The target was a lysozyme from Klebsiella, possibly a single domain of it: MSPITPSLSPQGLDFIKRTQGLALAPYRDESGLRVIGYGHVLNDYETFNHFTREIAETLLTVDLVQCQRQLKRNLRVRLNPSQYDALVSLAFSCGPASPELDIVLTHLNHQRFAEALTAWENIRSGHEQRREECARFKATTD

The starting design was a 64-residue minibinder: SEKEEEQEEGEKILPEFKKQIKKNGGKMRDFLIRIFRKFLESQLNEGDEEDLAFIDSQMEKLKA

Predicted starting complex, target first:
């Protein structure tokens, strides 16, 4: 059975832009990774002093398409748009190899939504963002 | 189909990315081309060697 796979909504995109923030110069995030733009992770050999806003937004578009494609491959339950937007935010923030994301997805895929939200809220990186994501996920209005 | 959906999403991103490649030079242009190439390869990785070669040719034209 193919899940219904919404696309990231404009409201979800705005949420991700706000929570990631825009950095026009590289900095190190909580995990020590070098990031620029809207949370784009730089490889060690990629050295830049400055991005324009346009470059940052272009990269965000590509990064979010890649993030959503990987997420859709691993997601086997139906989500409404607000739930999907929240999950994309988590996946984008944590990255593809995150064990924390894997735990949340495992619960969701077994329809253990309460357990998924507990694991989600307990993720230490970006605690405020995790709480906002969970609030969006719990919102049941379409 | 899923293949048509993925190709359509790639087509929506291509013009904006090409625009940024054309606007930039030096290391930034090389970086954007690498990102763009990796993105295009992920969109076509289900055995479309001809599409990858075609896209590589289009990207080389952008370098000129």
């Amino acid at each position: 059975m193919s899940p219904i796979t919404p696309s990231l909504s404009p409201q979800g995109l705005d949420f991700i832009k706000r929570t990631q923030g825009l950095a026009l110069a590289p900095y190190r995030d909580e995990s020590g990774l070098r990031v620029i733009g809207y949370g784009h992770v730089l490889n060690d050999y990629e050295t830049f002093n400055h991005f324009t806003r346009e470059i940052a937004e272009t990269l965000l578009t590509v990064d979010l398409v890649q993030c959503q494609r990987q997420l859709k491959r691993n997601l086997r339950v139906r989500l409404n748009p607000s739930q999907y937007d929240a999950l994309v935010s988590l996946a984008f923030s944590c990255g593809p190899a995150s064990p924390e994301l894997d735990i949340v997805l495992t619960h969701l895929n077994h329809q253990r939504f309460a357990e998924a939200l507990t694991a989600w809220e307990n993720i230490r990186s970006g605690h405020e963002q995790r709480r906002e994501e969970c609030a969006r996920f719990k919102a049941t209005t379409d | 189909s899923e293949k048509e959906e993925e190709q359509e999403e790639g087509e929506k991103i291509l013009p904006e990315f090409k625009k940024q490649i054309k606007k930039n030079g030096g290391k930034m242009r090389d970086f954007l081309i690498r990102i763009f190439r990796k993105f295009l390869e992920s969109q076509l990785n289900e055995g479309d060697e001809e599409d990858l070669a075609f896209i590589d040719s289009q990207m080389e034209k952008l370098k000129a």

The site comprised the target's helical face from E54 to R73, with neighbouring strand and loop residues between H40 and F51. All structures were modelled and all outcomes predicted from them; nothing was measured. Each variant carried swaps in the binder and was compared with the baseline, the best design up to that point.

F17R/F39N replaced two rings, F17 against target T58 and V62, and F39 against V62, V65 and Q66. The binding prediction was a large loss. No reliable pose emerged; polar groups probably suited this valine-bearing surface poorly, though the swaps were not separated.

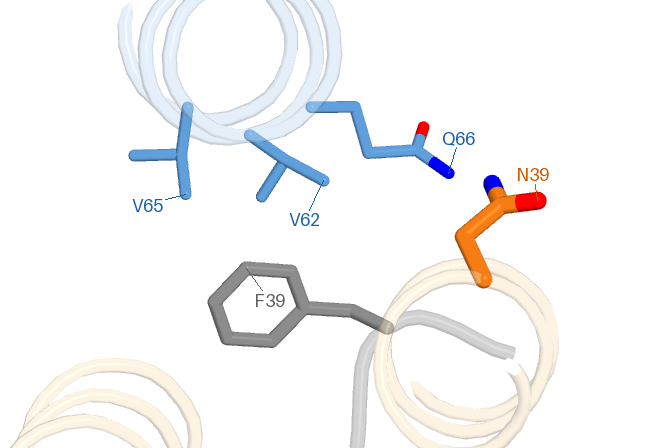
F39N beside target V62, V65 and Q66, with the old side chain gray, the new one orange and target residues blue. Here and below, any dashes link polar atoms that lie close in one sampled model; the text follows the consensus of the predictions, so the two can differ.

F17T changed only the ring lying on target T58 and V62. With this swap, binding was expected to be poorer. The complex could not be modelled confidently, but a small, partly polar residue may have covered that patch inadequately.

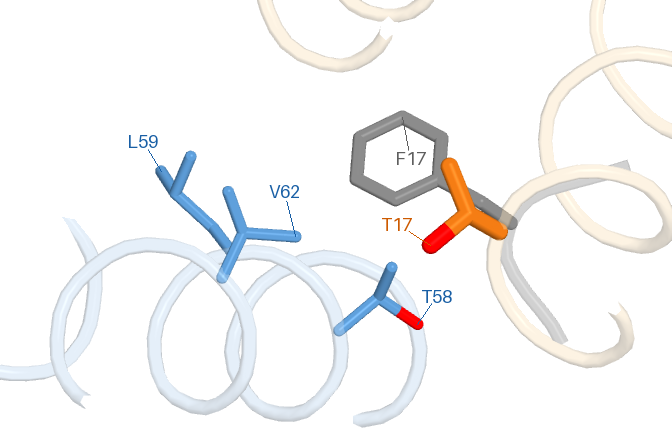
F17T near target T58, L59 and V62.

M28I/F39L altered the methionine touching target F48, F51 and I55, and the ring on V62, V65 and Q66. Its computed standing fell below the baseline. The pose was uncertain; since both replacements were hydrophobic, shape presumably mattered too.

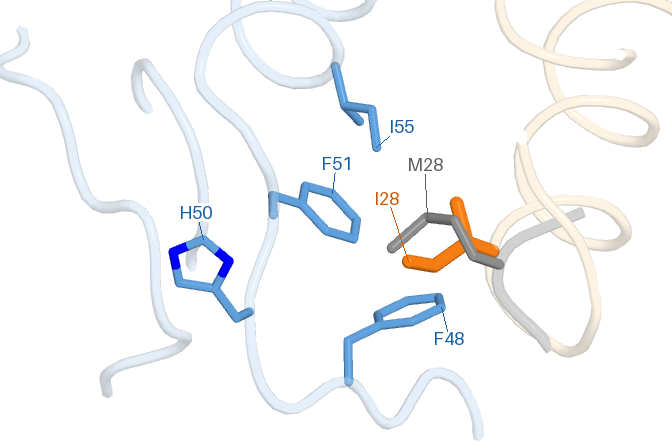
M28I near target F48, H50, F51 and I55.

F31R/L32F replaced a ring nestled among target L42, E46, F48, F51 and L59, and a leucine grazing I55 and L59. This binder was predicted to underperform the baseline. No dependable pose was found. Either charge in a hydrophobic hollow or crowding beside it could have been responsible.

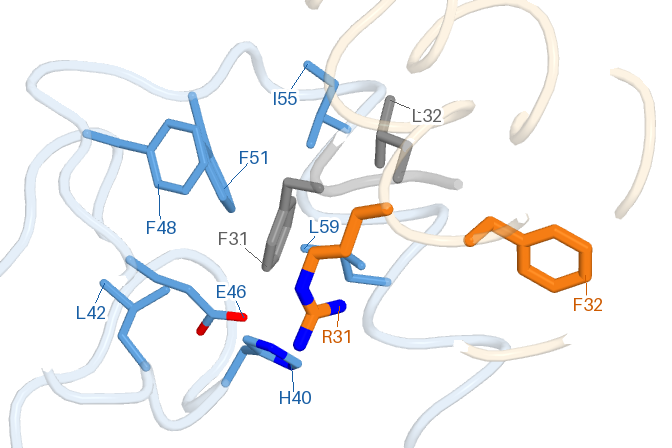
F31R/L32F laid onto the earlier design's pose, near target L42, F48, F51, I55 and L59.

E6A removed a glutamate that formed a salt bridge with target R69. In the model, this variant performed far better and became the baseline. Alanine scarcely reached R69, so the contacts did not explain the gain; its preference for helices may have helped.

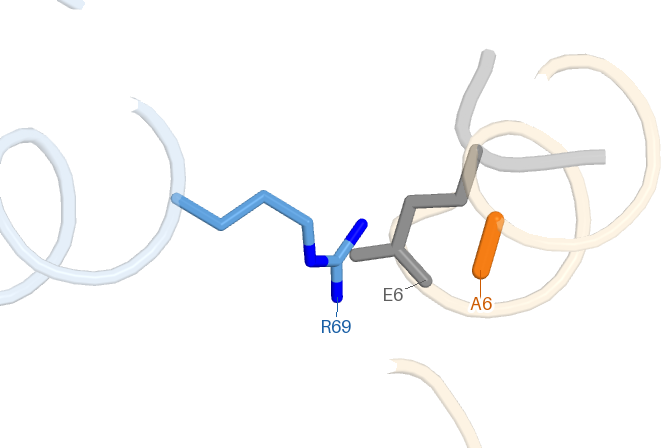
E6A beside target R69.

E16L/I35V changed a glutamate hydrogen-bonded to target T58 and an isoleucine resting on L59. The prediction was a gain, and both swaps were carried forward. L16 lay against target T61, V35 retained L59, and binder Q20 gained a hydrogen bond to target E54. Added nonpolar contact may have contributed, but neither swap was tested alone.

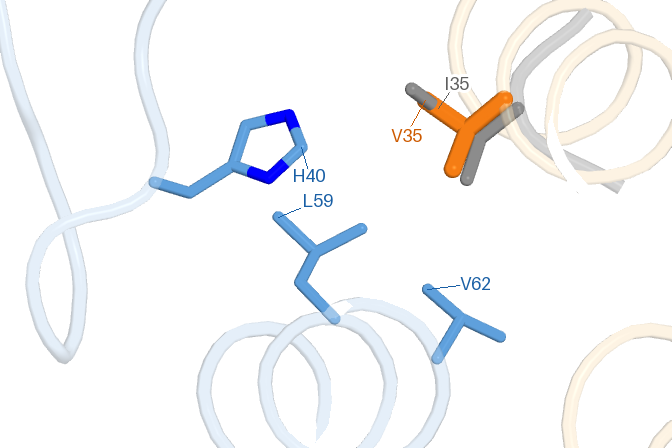
I35V near target H40, L59 and V62.

K12F replaced a lysine that had no persistent target contact. Binding was expected to be comparable, and the baseline stood. F12 reached target I4, while target R69 gained a salt bridge with binder E9 and lost a hydrogen bond to binder Q43, perhaps an even trade.

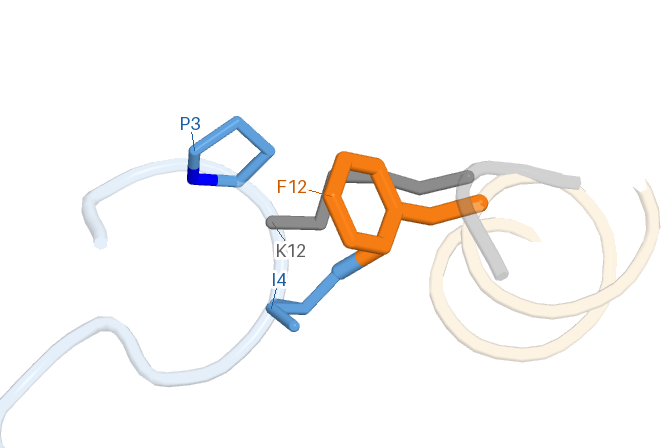
K12F near target P3 and I4.

F17V shrank the side chain on target T58 and V62. Its computed standing matched the baseline, which was retained. Valine only brushed those residues, and binder I13 and Q20 lost contacts, while E9 paired with target R69. Valine may have fared better than threonine because it is nonpolar, although the baseline had also changed.

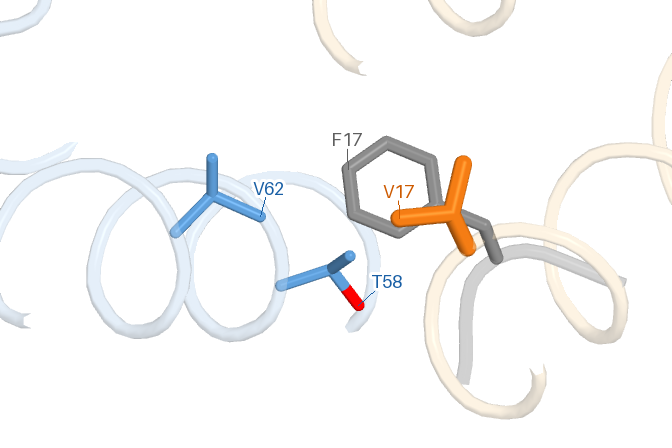
F17V beside target T58 and V62.

K27S/M28H altered a lysine hydrogen-bonded to target T47 and the methionine on F48, F51 and I55. This binder was predicted to match the baseline and was not kept. S27 lost the T47 bonds, but H28 still met both target rings and bonded to the H50 backbone, possibly compensating.

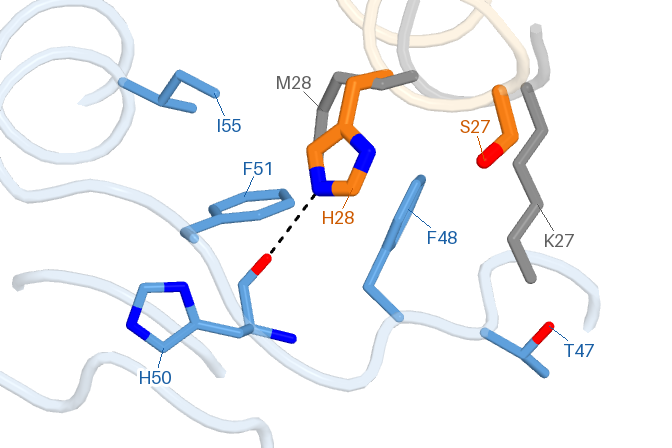
K27S/M28H near target T47, F48, H50 and F51.

L32G removed a side chain that only skimmed target I55 and L59. The variant performed far worse in the model. Glycine made no lasting contact, and binder I13 lost target T61. So large a penalty suggested damage to the binder's own fold, since glycine destabilizes helices and can leave a cavity.

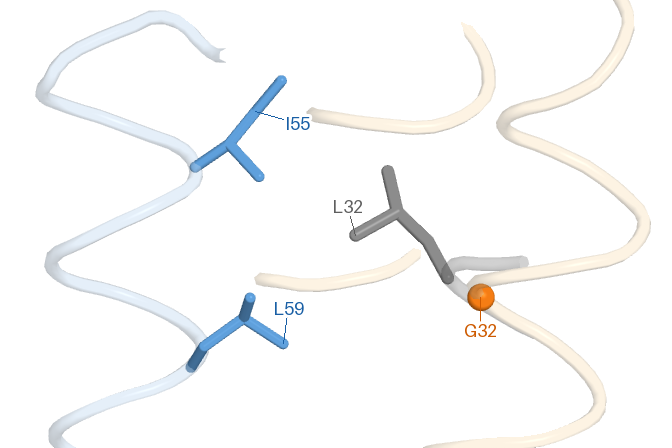
L32G near target I55 and L59.

K27E reversed the charge of the lysine that bonded to target T47 and leaned on F48. Predicted binding was comparable, leaving the baseline unchanged. Glutamate kept only a glancing contact with F48, implying that the T47 hydrogen bonds contributed little.

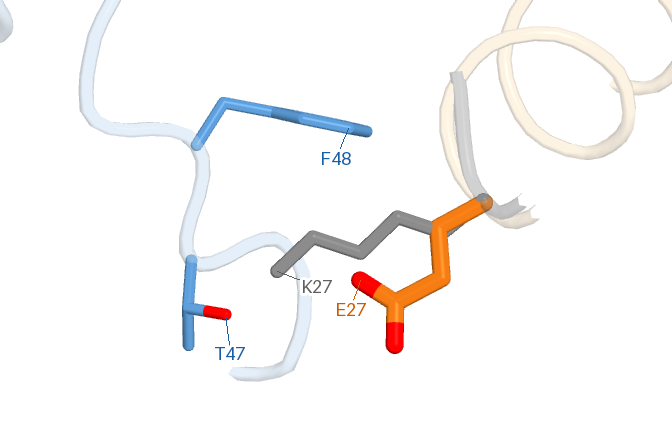
K27E beside target T47 and F48.

F17V/D56N changed the ring on target T58 and V62, and a third-helix aspartate with no regular target partner. The binding prediction was no change, and the pair was set aside. N56 also stayed out of the interface, while V17 made the same light contacts as before.

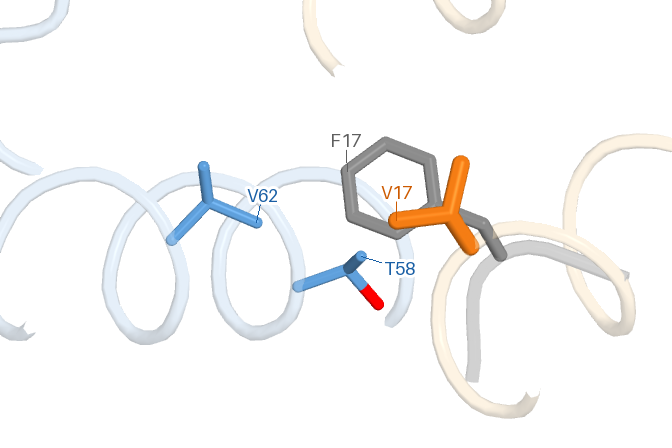
F17V, from F17V/D56N, beside target T58 and V62.

Q43M replaced a glutamine that lay against target R69 and hydrogen-bonded to it. Its computed standing equalled the baseline without displacing it. Methionine preserved the packing alone, so the hydrogen bond appeared dispensable.

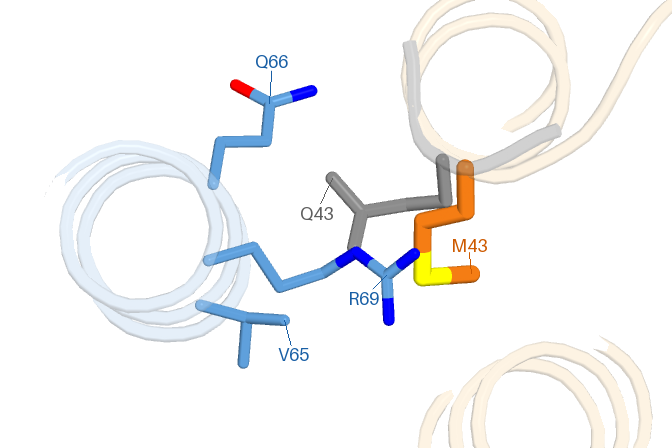
Q43M near target V65, Q66 and R69.

F39K exchanged the ring covering target V62, V65 and Q66 for lysine. This binder was predicted to fall far below the baseline. Lysine still touched V62, formed a salt bridge with target D63 and hydrogen-bonded to Q66, but lost V65, and binder I13, F17 and K27 also shed contacts. The new polar bonds apparently could not replace a broad hydrophobic face.

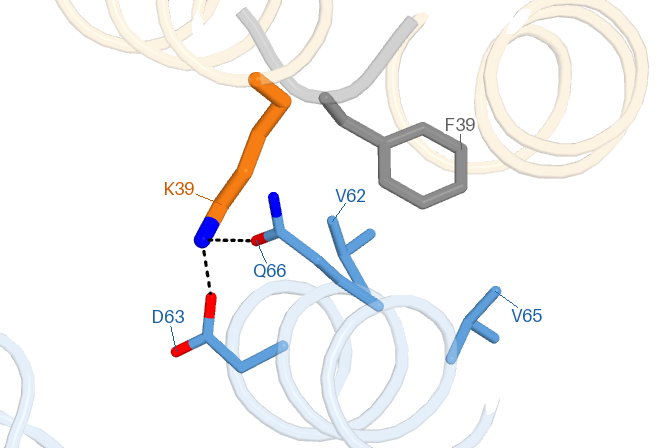
F39K near target V62, D63, V65 and Q66.

F17V/Q43E altered the ring on target T58 and V62 and the glutamine bonded to R69. The variant performed on par in the model and was not adopted. E43 formed salt bridges with target R69 and R73, while V17 again made little contact. Competition from water may have limited the value of those bridges.

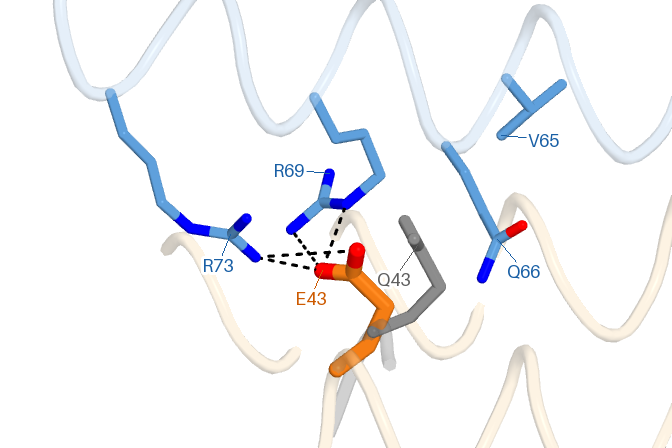
Q43E near target Q66, R69 and R73.

E9V replaced a glutamate resting on target V65. The prediction was no change, so the baseline remained. Valine kept that contact, suggesting that it did not depend on charge.

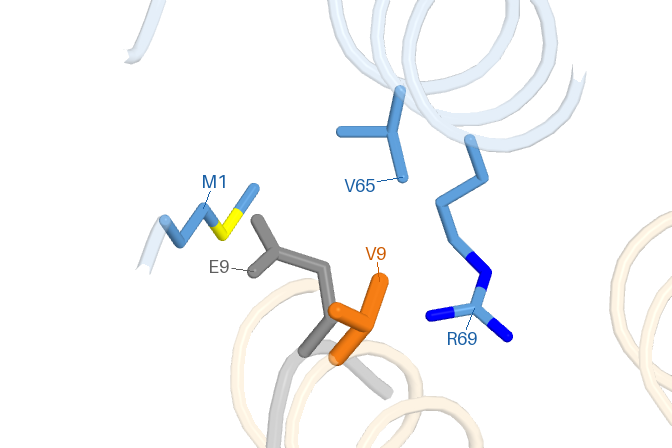
E9V near target M1, V65 and R69.

R34M/Q43T changed an arginine that touched target Y45 and paired with E46, and the glutamine bonded to R69. With both swaps, binding was expected to be comparable, and neither was kept. M34 hardly reached E46, whereas T43 maintained a hydrogen bond to R69. The E46 salt bridge therefore seemed inessential.

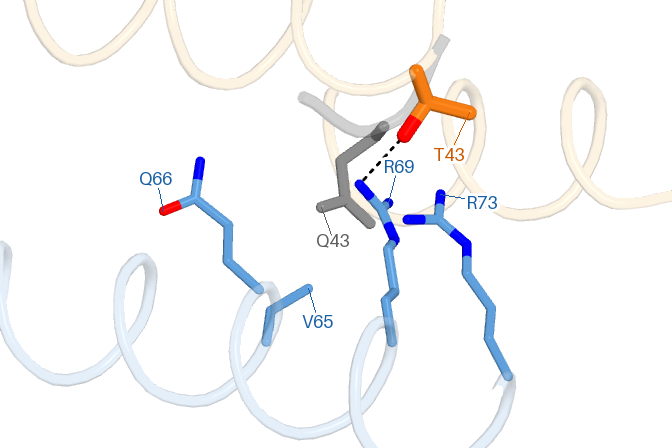
Q43T near target Q66, R69 and R73.

K12F/F17V replaced the lysine lacking a stable target partner and the ring on target T58 and V62. Its computed standing was above the baseline, and both swaps were adopted, although each had been neutral alone. F12 grazed target T61, and V17 brushed T58 and V62. Binder E9 paired with target R69, and the backbones of binder S42 and Q43 bonded to target R73, while hydrogen bonds to target E54, Q66 and R69 disappeared. Relocating the ring along the first helix may have let the binder settle differently.

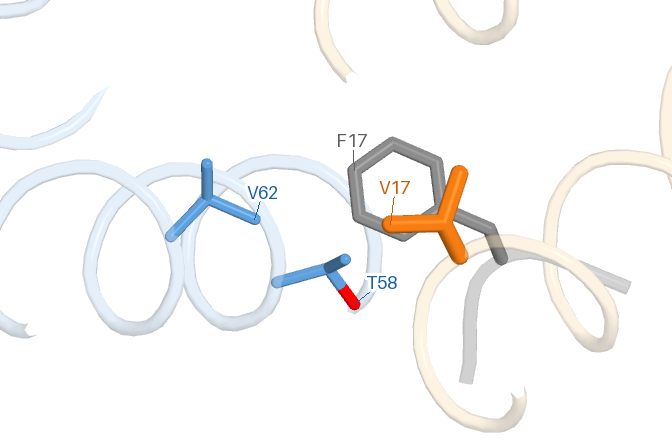
F17V, from K12F/F17V, beside target T58 and V62.

The best design overall carried E6A/K12F/E16L/F17V/I35V and was predicted, with a confidently modelled interface, to bind far better than the start: SEKEEAQEEGEFILPLVKKQIKKNGGKMRDFLIRVFRKFLESQLNEGDEEDLAFIDSQMEKLKA

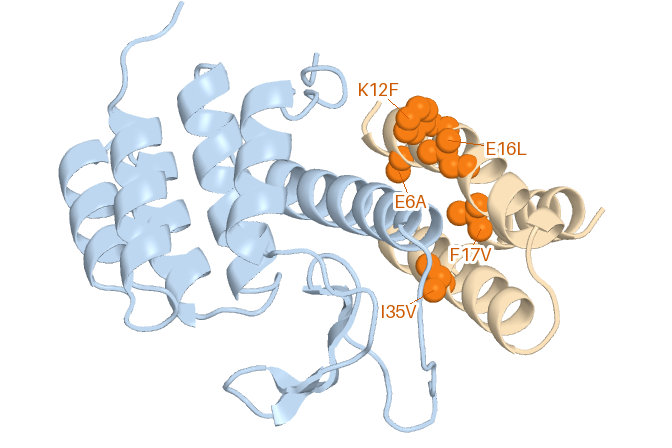
The final complex, with the target pale blue, the binder pale orange and side chains differing from the start as orange spheres.

Taken together, the predictions favored a hydrophobic interface carried by the binder's second helix: F39 across target V62, V65 and Q66, F31 among L42, F48, F51 and L59, and V35 on L59. The evidence was firmest for F39, since the other two were changed only in pairs. Binder position 28 covered target F48 and F51 as either methionine or histidine, and L32 was favored despite little contact, probably for structural support. On the first helix, where I13 lay on target T61, V62 and V65, the models preferred alanine at 6, leucine at 16 alongside V35, and phenylalanine at 12 together with valine at 17.

Binder positions 9, 27, 34 and 43 tolerated varied chemistry, and extra salt bridges did not reliably improve predicted binding. The predictions argued against charged or polar residues at 39, glycine at 32 and, less certainly, polar residues at 17 or a charge at 31.